# Nanobody variants against a DUF3870 domain-containing protein

The target was a DUF3870 domain-containing protein from Bacillota.

Target sequence: MKTSEIFISGYARLPQGITAEEMYTVMVVGMVVDKDTGLILDVECSLVTDLAKKFIKDLLVGKSLEHISEIEEALTLRYFGSARKALISAIKIAYEKYRQILSES

Starting nanobody, numbered sequentially along the chain: EVQLLESGGGEVQPGGSLRLSCAASGFSEDWRGSSWYRQAPGKQREWVSHISNSGKTRYAESVKGRFTISRDNAKNTLYLQMSSLRAEDTAVYYCARYDIKRKGSPEVWGQGTLVTVKP

Predicted starting complex, target first:
């Protein structure tokens, strides 16, 4: 059976002003995507509260990675958490993996 | 020319049902997944449902259990069966399909069909 649903993920570090290796905070985003359309079907991120996780999921599900600028704009306009830059960076890393998967097919 | 045409919209009472259709023409044989979206007056367009190339279906949480997406590949037609309709389902409904030959513009949209659920 061929399925077009794939799992992709990305990450970004959140600088803490401390250089100890054990002090890193990492933003991780996982997505289930229909690779044929770029449609985001599910999202989970390493935000702390369930409210923030649900807000991001509700914001991104139904958008397409083929329109990555719309995703960046939605986060910029509607998500004002301190981790916004890291979230966007993690999403862009996942997007680059999506583009790699398409080019290797 | 690539075209999508939605139909089946109309007025319905709360709790009622409607079946929307989306007929496609001019598409290449290399289909991708298809979706329904909707837009209520004064609101942004929102995703409703998706059916993948392989036939796997997904739904927005607000419509799960009430709406069913399906397709007939022989007739080149996408369907949305809506039941248990509520006032908040009032919107113009749009279908969107991928045409693989339009890589830089992956979605093709129809002009929409209005669904009105009476208050």
């Amino acid at each position: 059976m061929k399925t077009s649903e794939i799992f992709i993920s990305g990450y970004a570090r959140l600088p803490q002003g401390i250089t100890a290796e054990e002090m890193y905070t990492v933003m991780v985003v996982g997505m289930v995507v229909d690779k044929d359309t770029g449609l985001i079907l599910d999202v989970e991120c390493s935000l702390v509260t369930d409210l923030a996780k649900k807000f991001i999921k509700d914001l991104l599900v139904g958008k397409s990675l083929e329109h990555i600028s719309e995703i960046e704009e939605a986060l910029t306009l509607r998500y004002f958490g301190s981790a916004r830059k890291a979230l966007i960076s993690a999403i862009k890393i996942a997007y680059e993996k999506y583009r790699q998967i398409l080019s290797e097919s | 020319e690539v075209q999508l045409l939605e139909s089946g919209g109309g007025e319905v009472q709360p709790g009622g049902s409607l079946r929307l259709s989306c007929a496609a023409s001019g598409f290449s044989e290399d289909w991708r997944g298809s979706s329904w979206y909707r837009q209520a007056p004064g609101k942004q367009r929102e995703w409703v449902s998706h059916i993948s190339n392989s036939g796997k279906t997904r739904y927005a949480e607000s419509v799960k259990g009430r709406f069913t997406i399906s397709r007939d590949n022989a007739k080149n037609t996408l369907y949305l069966q809506m039941s248990s309709l509520r006032a908040e389902d009032t919107a113009v409904y749009y279908c969107a399909r991928y045409d693989i030959k339009r890589k830089g513009s992956p979605e093709v949209w129809g002009q929409g069909t209005l669904v009105t659920v009476k208050p």

Every structure and every effect on binding described here was predicted by computation, and none was measured.

## CDR2 and the target's E5 and D36

The first variant was K56H/R58Y. In the starting binder, both CDR2 residues formed salt bridges with the target's strand residue E5, and R58 also lay against target L41. Predicted affinity was essentially unchanged, and the starting design remained the baseline. H56 only grazed target T3 and E5, while Y58 hydrogen-bonded to E5 and packed against both E5 and L41. The tyrosine may have compensated for the lost charge pairs.

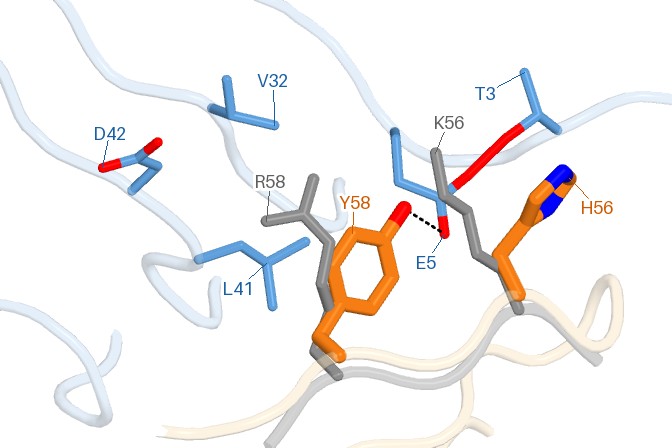
K56H/R58Y, with old side chains in gray, new ones in orange, and target residues including T3, E5 and L41 in blue. Dashes in these pictures mark polar contacts in a single prediction; the text follows the consensus of the predictions, so the two can differ.

R58L alone replaced the arginine that spanned target E5 and L41. The calculation strongly disfavored it, and no reliable binding mode emerged. Leucine could suit a hydrophobic neighbor like L41, but it offers neither a charge nor a hydrogen bond to the E5 carboxylate, which probably mattered more.

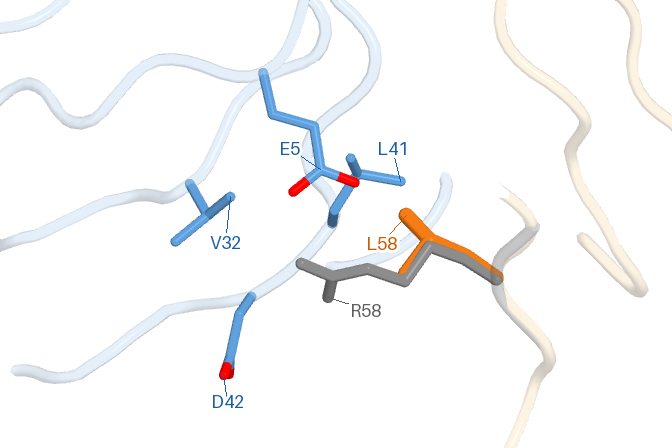
R58L laid onto the baseline pose, beside target E5, V32, L41 and D42.

R32E/Y98F altered a CDR1 arginine that was salt-bridged to target D36 and a CDR3 tyrosine resting on target T37. The pair was predicted to destabilize the complex, and the nanobody could not be placed with confidence. Repulsion between the new glutamate and D36 was a plausible cause, although the loss of the tyrosine hydroxyl was not tested separately.

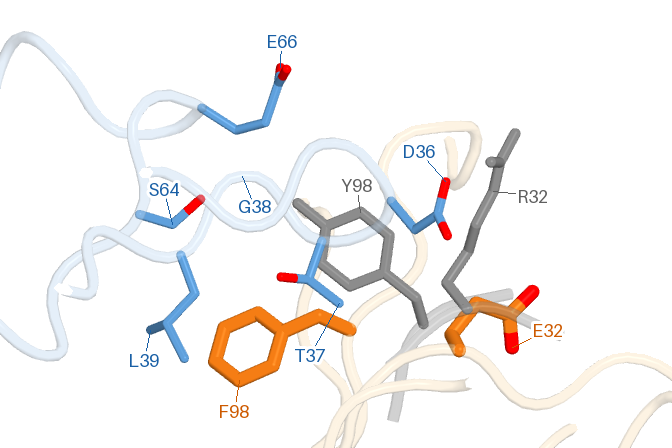
R32E/Y98F near target D36, T37, L39 and E66.

R58I put a branched aliphatic residue in place of the arginine contacting target E5 and L41. Predicted affinity fell, and the binding geometry was uncertain. Like the leucine result, this suggested that hydrophobic bulk at binder position 58 could not replace a polar interaction with E5.

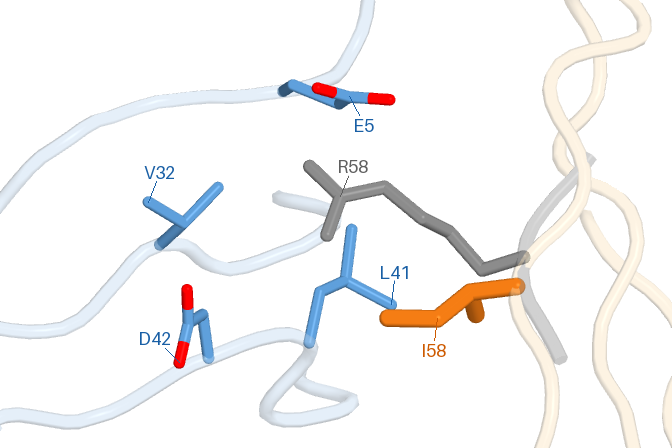
R58I beside target E5, V32, L41 and D42.

N53R/R58Y changed a CDR2 asparagine that only brushed target S4 and D36, along with the arginine on target E5 and L41. This variant was expected to be a stronger binder and became the baseline. R53 formed a salt bridge with D36, while Y58 hydrogen-bonded to E5 and kept the L41 packing. Tyrosine apparently served both neighbors, through its hydroxyl and its ring. The new salt bridge may also have helped, but neither mutation was tried alone.

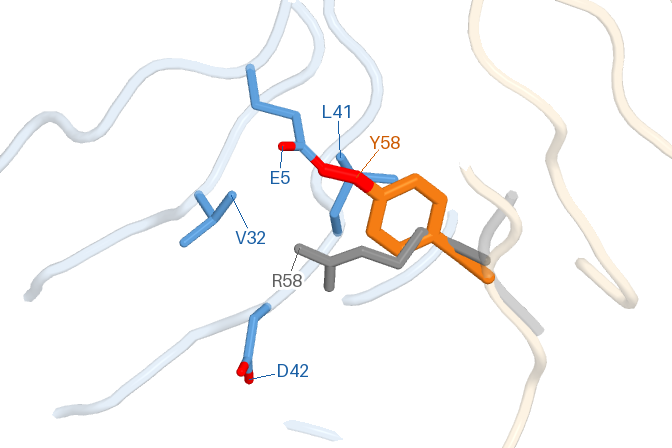
R58Y beside target E5, V32, L41 and D42.

## Around the target's D36–T37 loop

R32K/Y98L replaced the binder side chains now packed against target D36 and T37, respectively. The calculation disfavored the pair. K32 and L98 kept those contacts, but binder P106 lost its packing on target E66. Preserving the local partners was not enough, perhaps because the smaller side chains supported the surrounding loops less well.

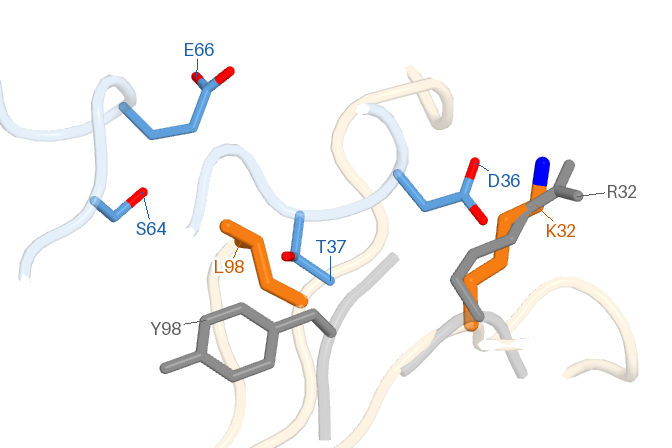
R32K/Y98L with target D36, T37, S64 and E66.

S35F/K56V changed a CDR1 serine at the edge of target L39 and the lysine salt-bridged to target E5. Predicted affinity fell sharply, and the complex had no dependable pose. Phenylalanine may have been too large for the space beside L39, and valine could not pair with E5. Either or both could have been responsible.

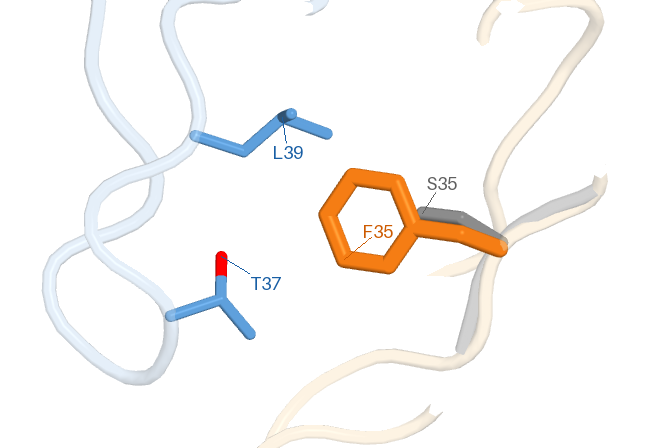
S35F superimposed on the baseline pose, near target T37 and L39.

S54D/Y98G involved a CDR2 serine in marginal contact with target M1 and K2, and the tyrosine on target T37. The calculation showed no clear preference, so the baseline stood. D54 packed against target T3, while G98 hardly reached D36 and T37. Elsewhere, the binder's G33 backbone gained a hydrogen bond to target D36, and framework Y37 lost its bond to the target's G62 backbone. Such gains and losses may have cancelled out.

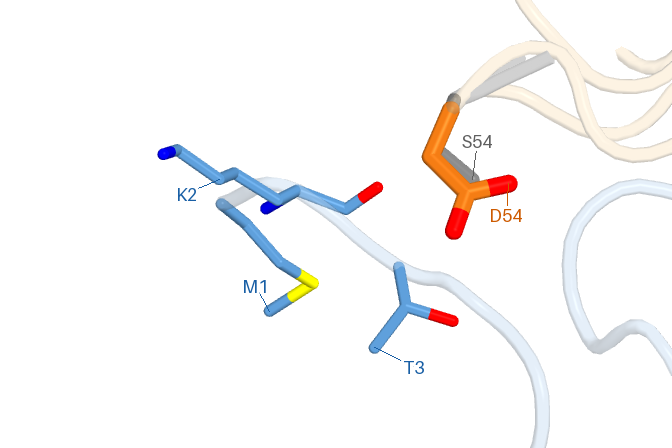
S54D next to target M1, K2 and T3.

R53H/Y98F exchanged the arginine paired with target D36 and removed the hydroxyl from the ring on target T37. Predicted affinity stayed about level, and neither mutation was kept. F98 still packed on T37, whereas H53 made only slight contact with D36. The salt bridge from binder position 53 therefore seemed dispensable, at least in this combination.

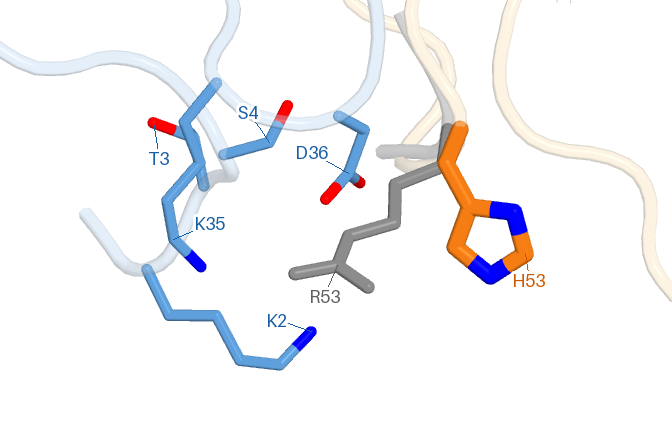
R53H among target K2, S4, K35 and D36.

R32G/R53E replaced both binder arginines at target D36, where R32 supplied packing and R53 the salt bridge. The result was expected to be a much weaker binder. G32 had no persistent contact, and E53 touched target K2 but brought its negative charge close to D36. Binder Y37 also lost its hydrogen bond, and CDR3 lost packing on target E66. Trading two positive charges for a negative one probably suited this acidic loop poorly.

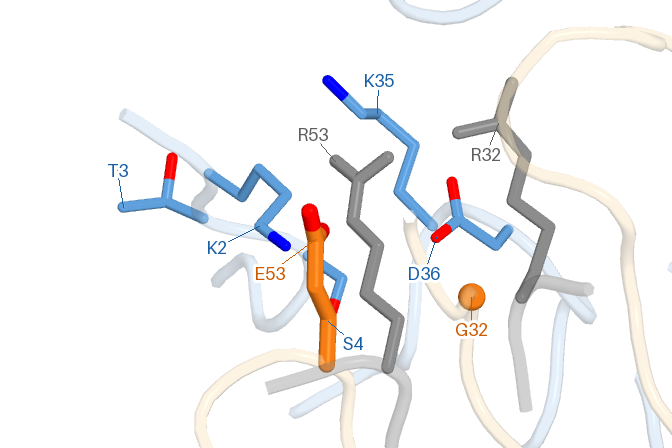
R32G/R53E among target K2, S4, K35 and D36.

## The target's N-terminus

S54H changed only the serine that skimmed target M1 and K2. It was predicted to stabilize the complex and was carried into the baseline. H54 packed along target K2, T3 and S4, although binder I100 lost contact with target D36 and E66. The imidazole ring likely covered a stretch of the N-terminal loop that serine was too small to reach.

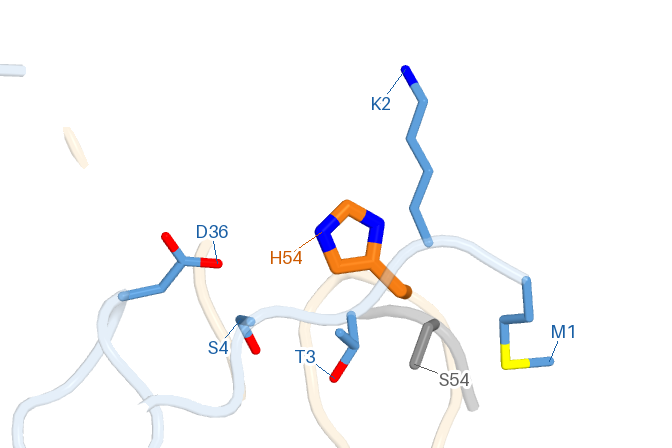
S54H alongside target M1, K2, T3 and S4.

G33Y/H54E replaced a CDR1 glycine lying just within reach of target T37, and the histidine on target K2, T3 and S4. Predicted affinity dropped. Y33 found no stable partner, and E54 hydrogen-bonded to the side chain and backbone of S4 but no longer packed on K2 or T3. Broad coverage may have been worth more than those bonds, though the tyrosine could have carried its own cost.

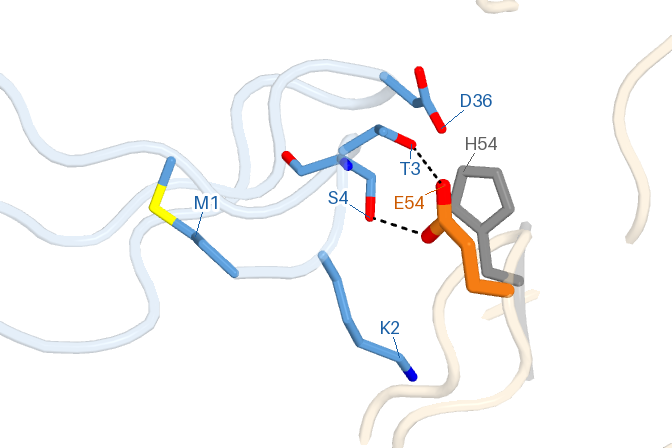
H54E alongside target M1, K2, T3 and S4.

## CDR1, CDR3 and their CDR2 neighbors

Y98H/D99P changed adjacent CDR3 residues. In this baseline, Y98 rested on target T37 and E66, while D99 had no consistent target contact. The calculation favored the variant, which became the baseline. H98 retained T37, P99 stayed off the target, and binder R32 gained a salt bridge to E66, although binder E107 also came near that like charge. The smaller ring may have opened a path for R32, or proline may have stiffened the loop; their effects were not separated.

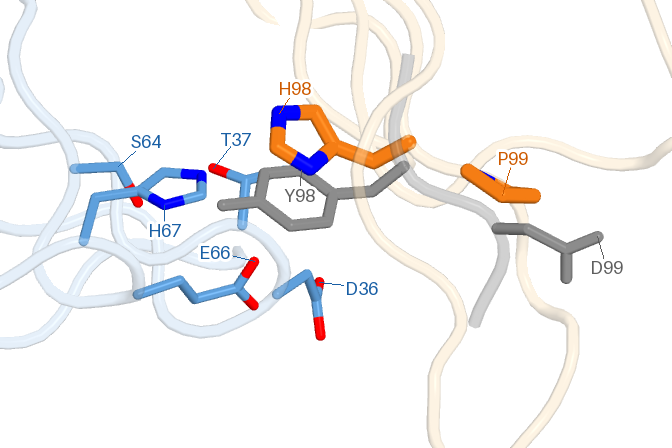
Y98H/D99P near target D36, T37, E66 and H67.

G33I/Y58W altered the glycine close to target T37 and the tyrosine that hydrogen-bonded to target E5 and packed on L41. The mutations were predicted to destabilize the complex. I33 made no lasting contact, and W58 kept the packing without the hydrogen bond. The pose also shifted, and binder R32 lost its hold on target D36 and E66. This fitted a need for a polar link to E5, though replacing the glycine might also have distorted CDR1.

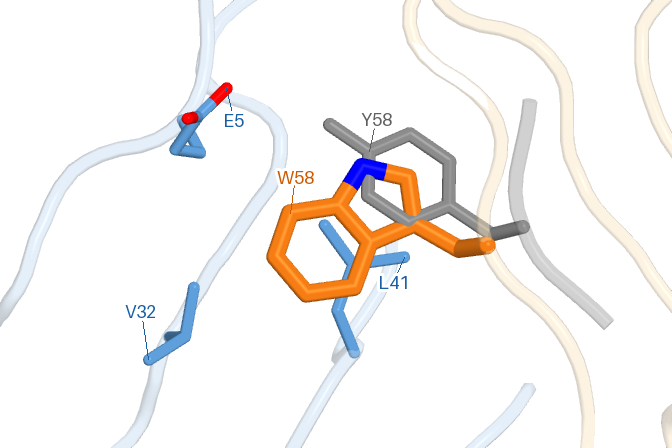
Y58W beside target E5, V32 and L41.

R32N/E107P came next. Binder R32 packed on target D36, hydrogen-bonded to its backbone and paired with target E66, while binder E107 sat near E66 and hydrogen-bonded to target H67. A weaker binder was predicted. N32 kept only the D36 packing, and P107 scarcely met H67. Any relief of repulsion at E66 was apparently outweighed by the lost polar interactions.

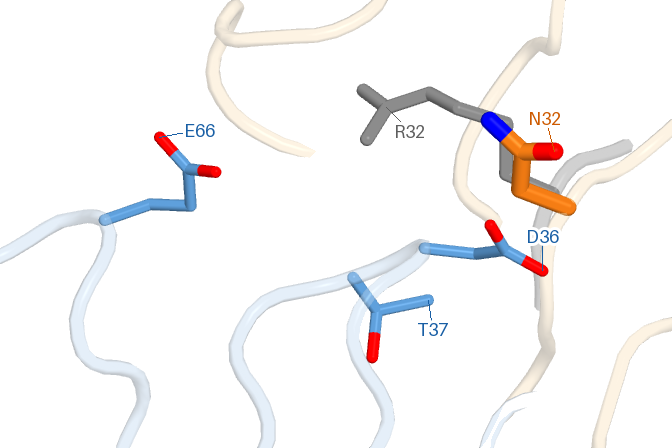
R32N with target D36, T37 and E66.

G33Y/R53K changed two lightly engaged binder residues, the glycine near target T37 and an arginine that by now only brushed target S4 and D36. The calculation disfavored it. Y33 packed on D36 and T37, and K53 formed a salt bridge with D36, but the pose moved and binder R32 lost its D36 and E66 interactions. The new contacts seemingly displaced more valuable ones.

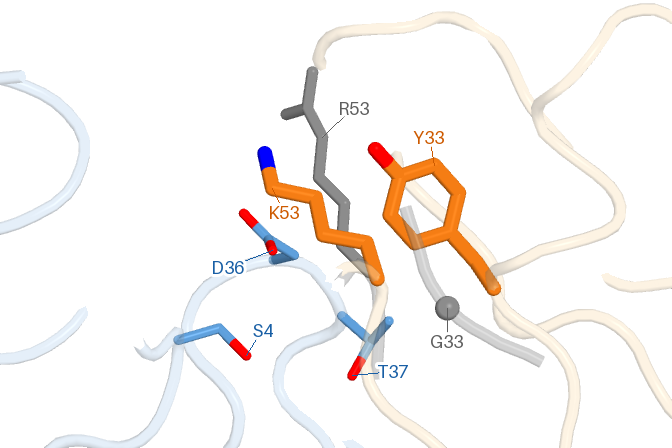
G33Y/R53K near target S4, D36 and T37.

R32S/H54D shortened both the arginine bridging target D36 and E66 and the histidine lying along target K2, T3 and S4. Predicted affinity declined. S32 merely packed against D36, and D54 made only glancing contact with the N-terminal loop. Both replacements probably lacked the reach of the residues they replaced.

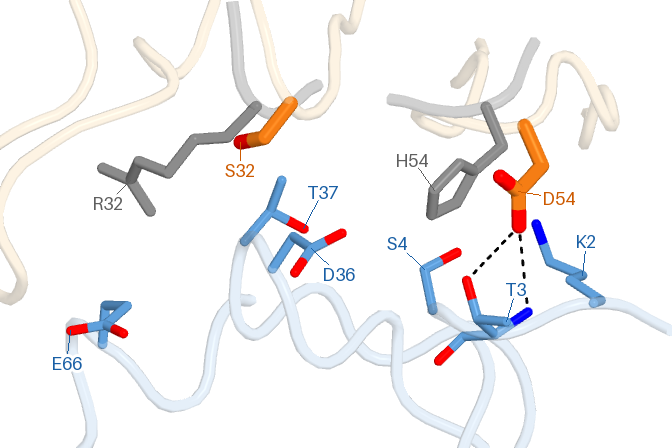
R32S/H54D with target K2, T3, S4, D36 and E66.

## Around the target's D34, D36 and L39

R32D/S35Y replaced the same bridging arginine and the serine bordering target L39. The pair was predicted to destabilize the complex severely, and no trustworthy arrangement was found. Aspartate would have faced the acidic target residues D36 and E66, and tyrosine may have crowded L39, but neither explanation could be confirmed from contacts.

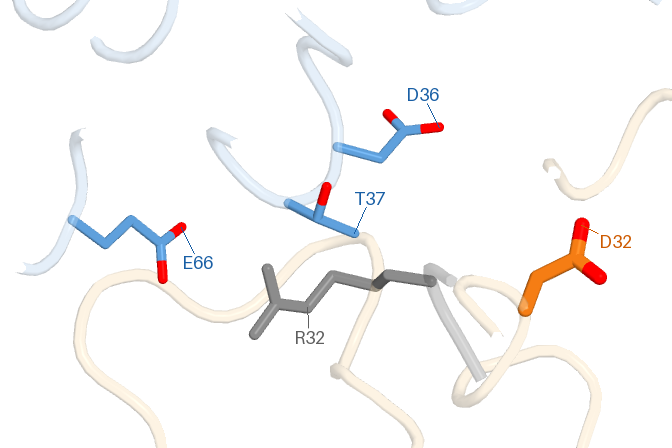
R32D with target D36, T37 and E66.

S35R/H50W enlarged the serine near target L39 and a CDR2 histidine that hydrogen-bonded to target D34 while packing on T37 and L39. The calculation heavily disfavored this variant and left its pose unresolved. Two bulky residues probably overfilled this part of the interface, and tryptophan may have been unable to reproduce the bond to D34.

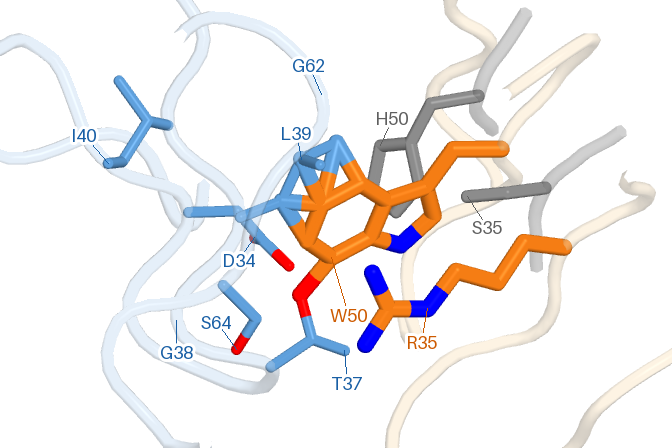
S35R/H50W around target D34, T37, L39 and G62.

## The interface as a whole

The best design carried N53R/S54H/R58Y/Y98H/D99P. It was expected to be a much stronger binder than the starting nanobody, and its interface was predicted with confidence.

Final sequence: EVQLLESGGGEVQPGGSLRLSCAASGFSEDWRGSSWYRQAPGKQREWVSHISRHGKTYYAESVKGRFTISRDNAKNTLYLQMSSLRAEDTAVYYCARHPIKRKGSPEVWGQGTLVTVKP

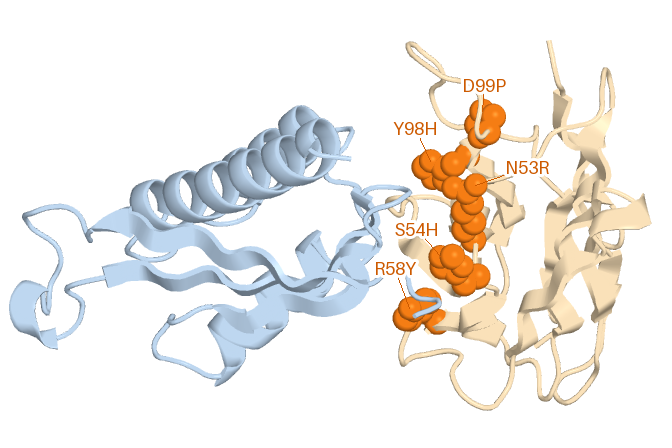
The whole final complex, with the target in pale blue, the binder in pale orange, and side chains that differ from the start as orange spheres.

The predictions favored a binder that met the target's acidic residues with positive charges and hydrogen-bond donors. Arginine at binder position 32 linked target D36 and E66, and every variant replacing it fared worse, though always with a second mutation. Position 58 appeared to need both a polar bond to target E5 and packing on L41, which tyrosine or arginine supplied, while binder K56 added a salt bridge to E5. Histidine at binder position 54, covering the target's N-terminal loop, was the one predicted gain traced to a single mutation.

The rest of the modelled interface placed binder H50 on target D34, T37 and L39, framework Y37 and W47 on the target's V61–G62 loop, and binder E107 on target H67. Binder positions 53 and 98 were more tolerant, and H98 was favored together with P99.

The calculations argued against acidic residues at binder positions 32 and 53, aliphatic residues at 58, and bulky replacements for G33, S35 or H50. Apart from position 58, these cautions rested on paired mutations. Added contacts brought no predicted benefit when the pose shifted and R32 lost its hold on the target.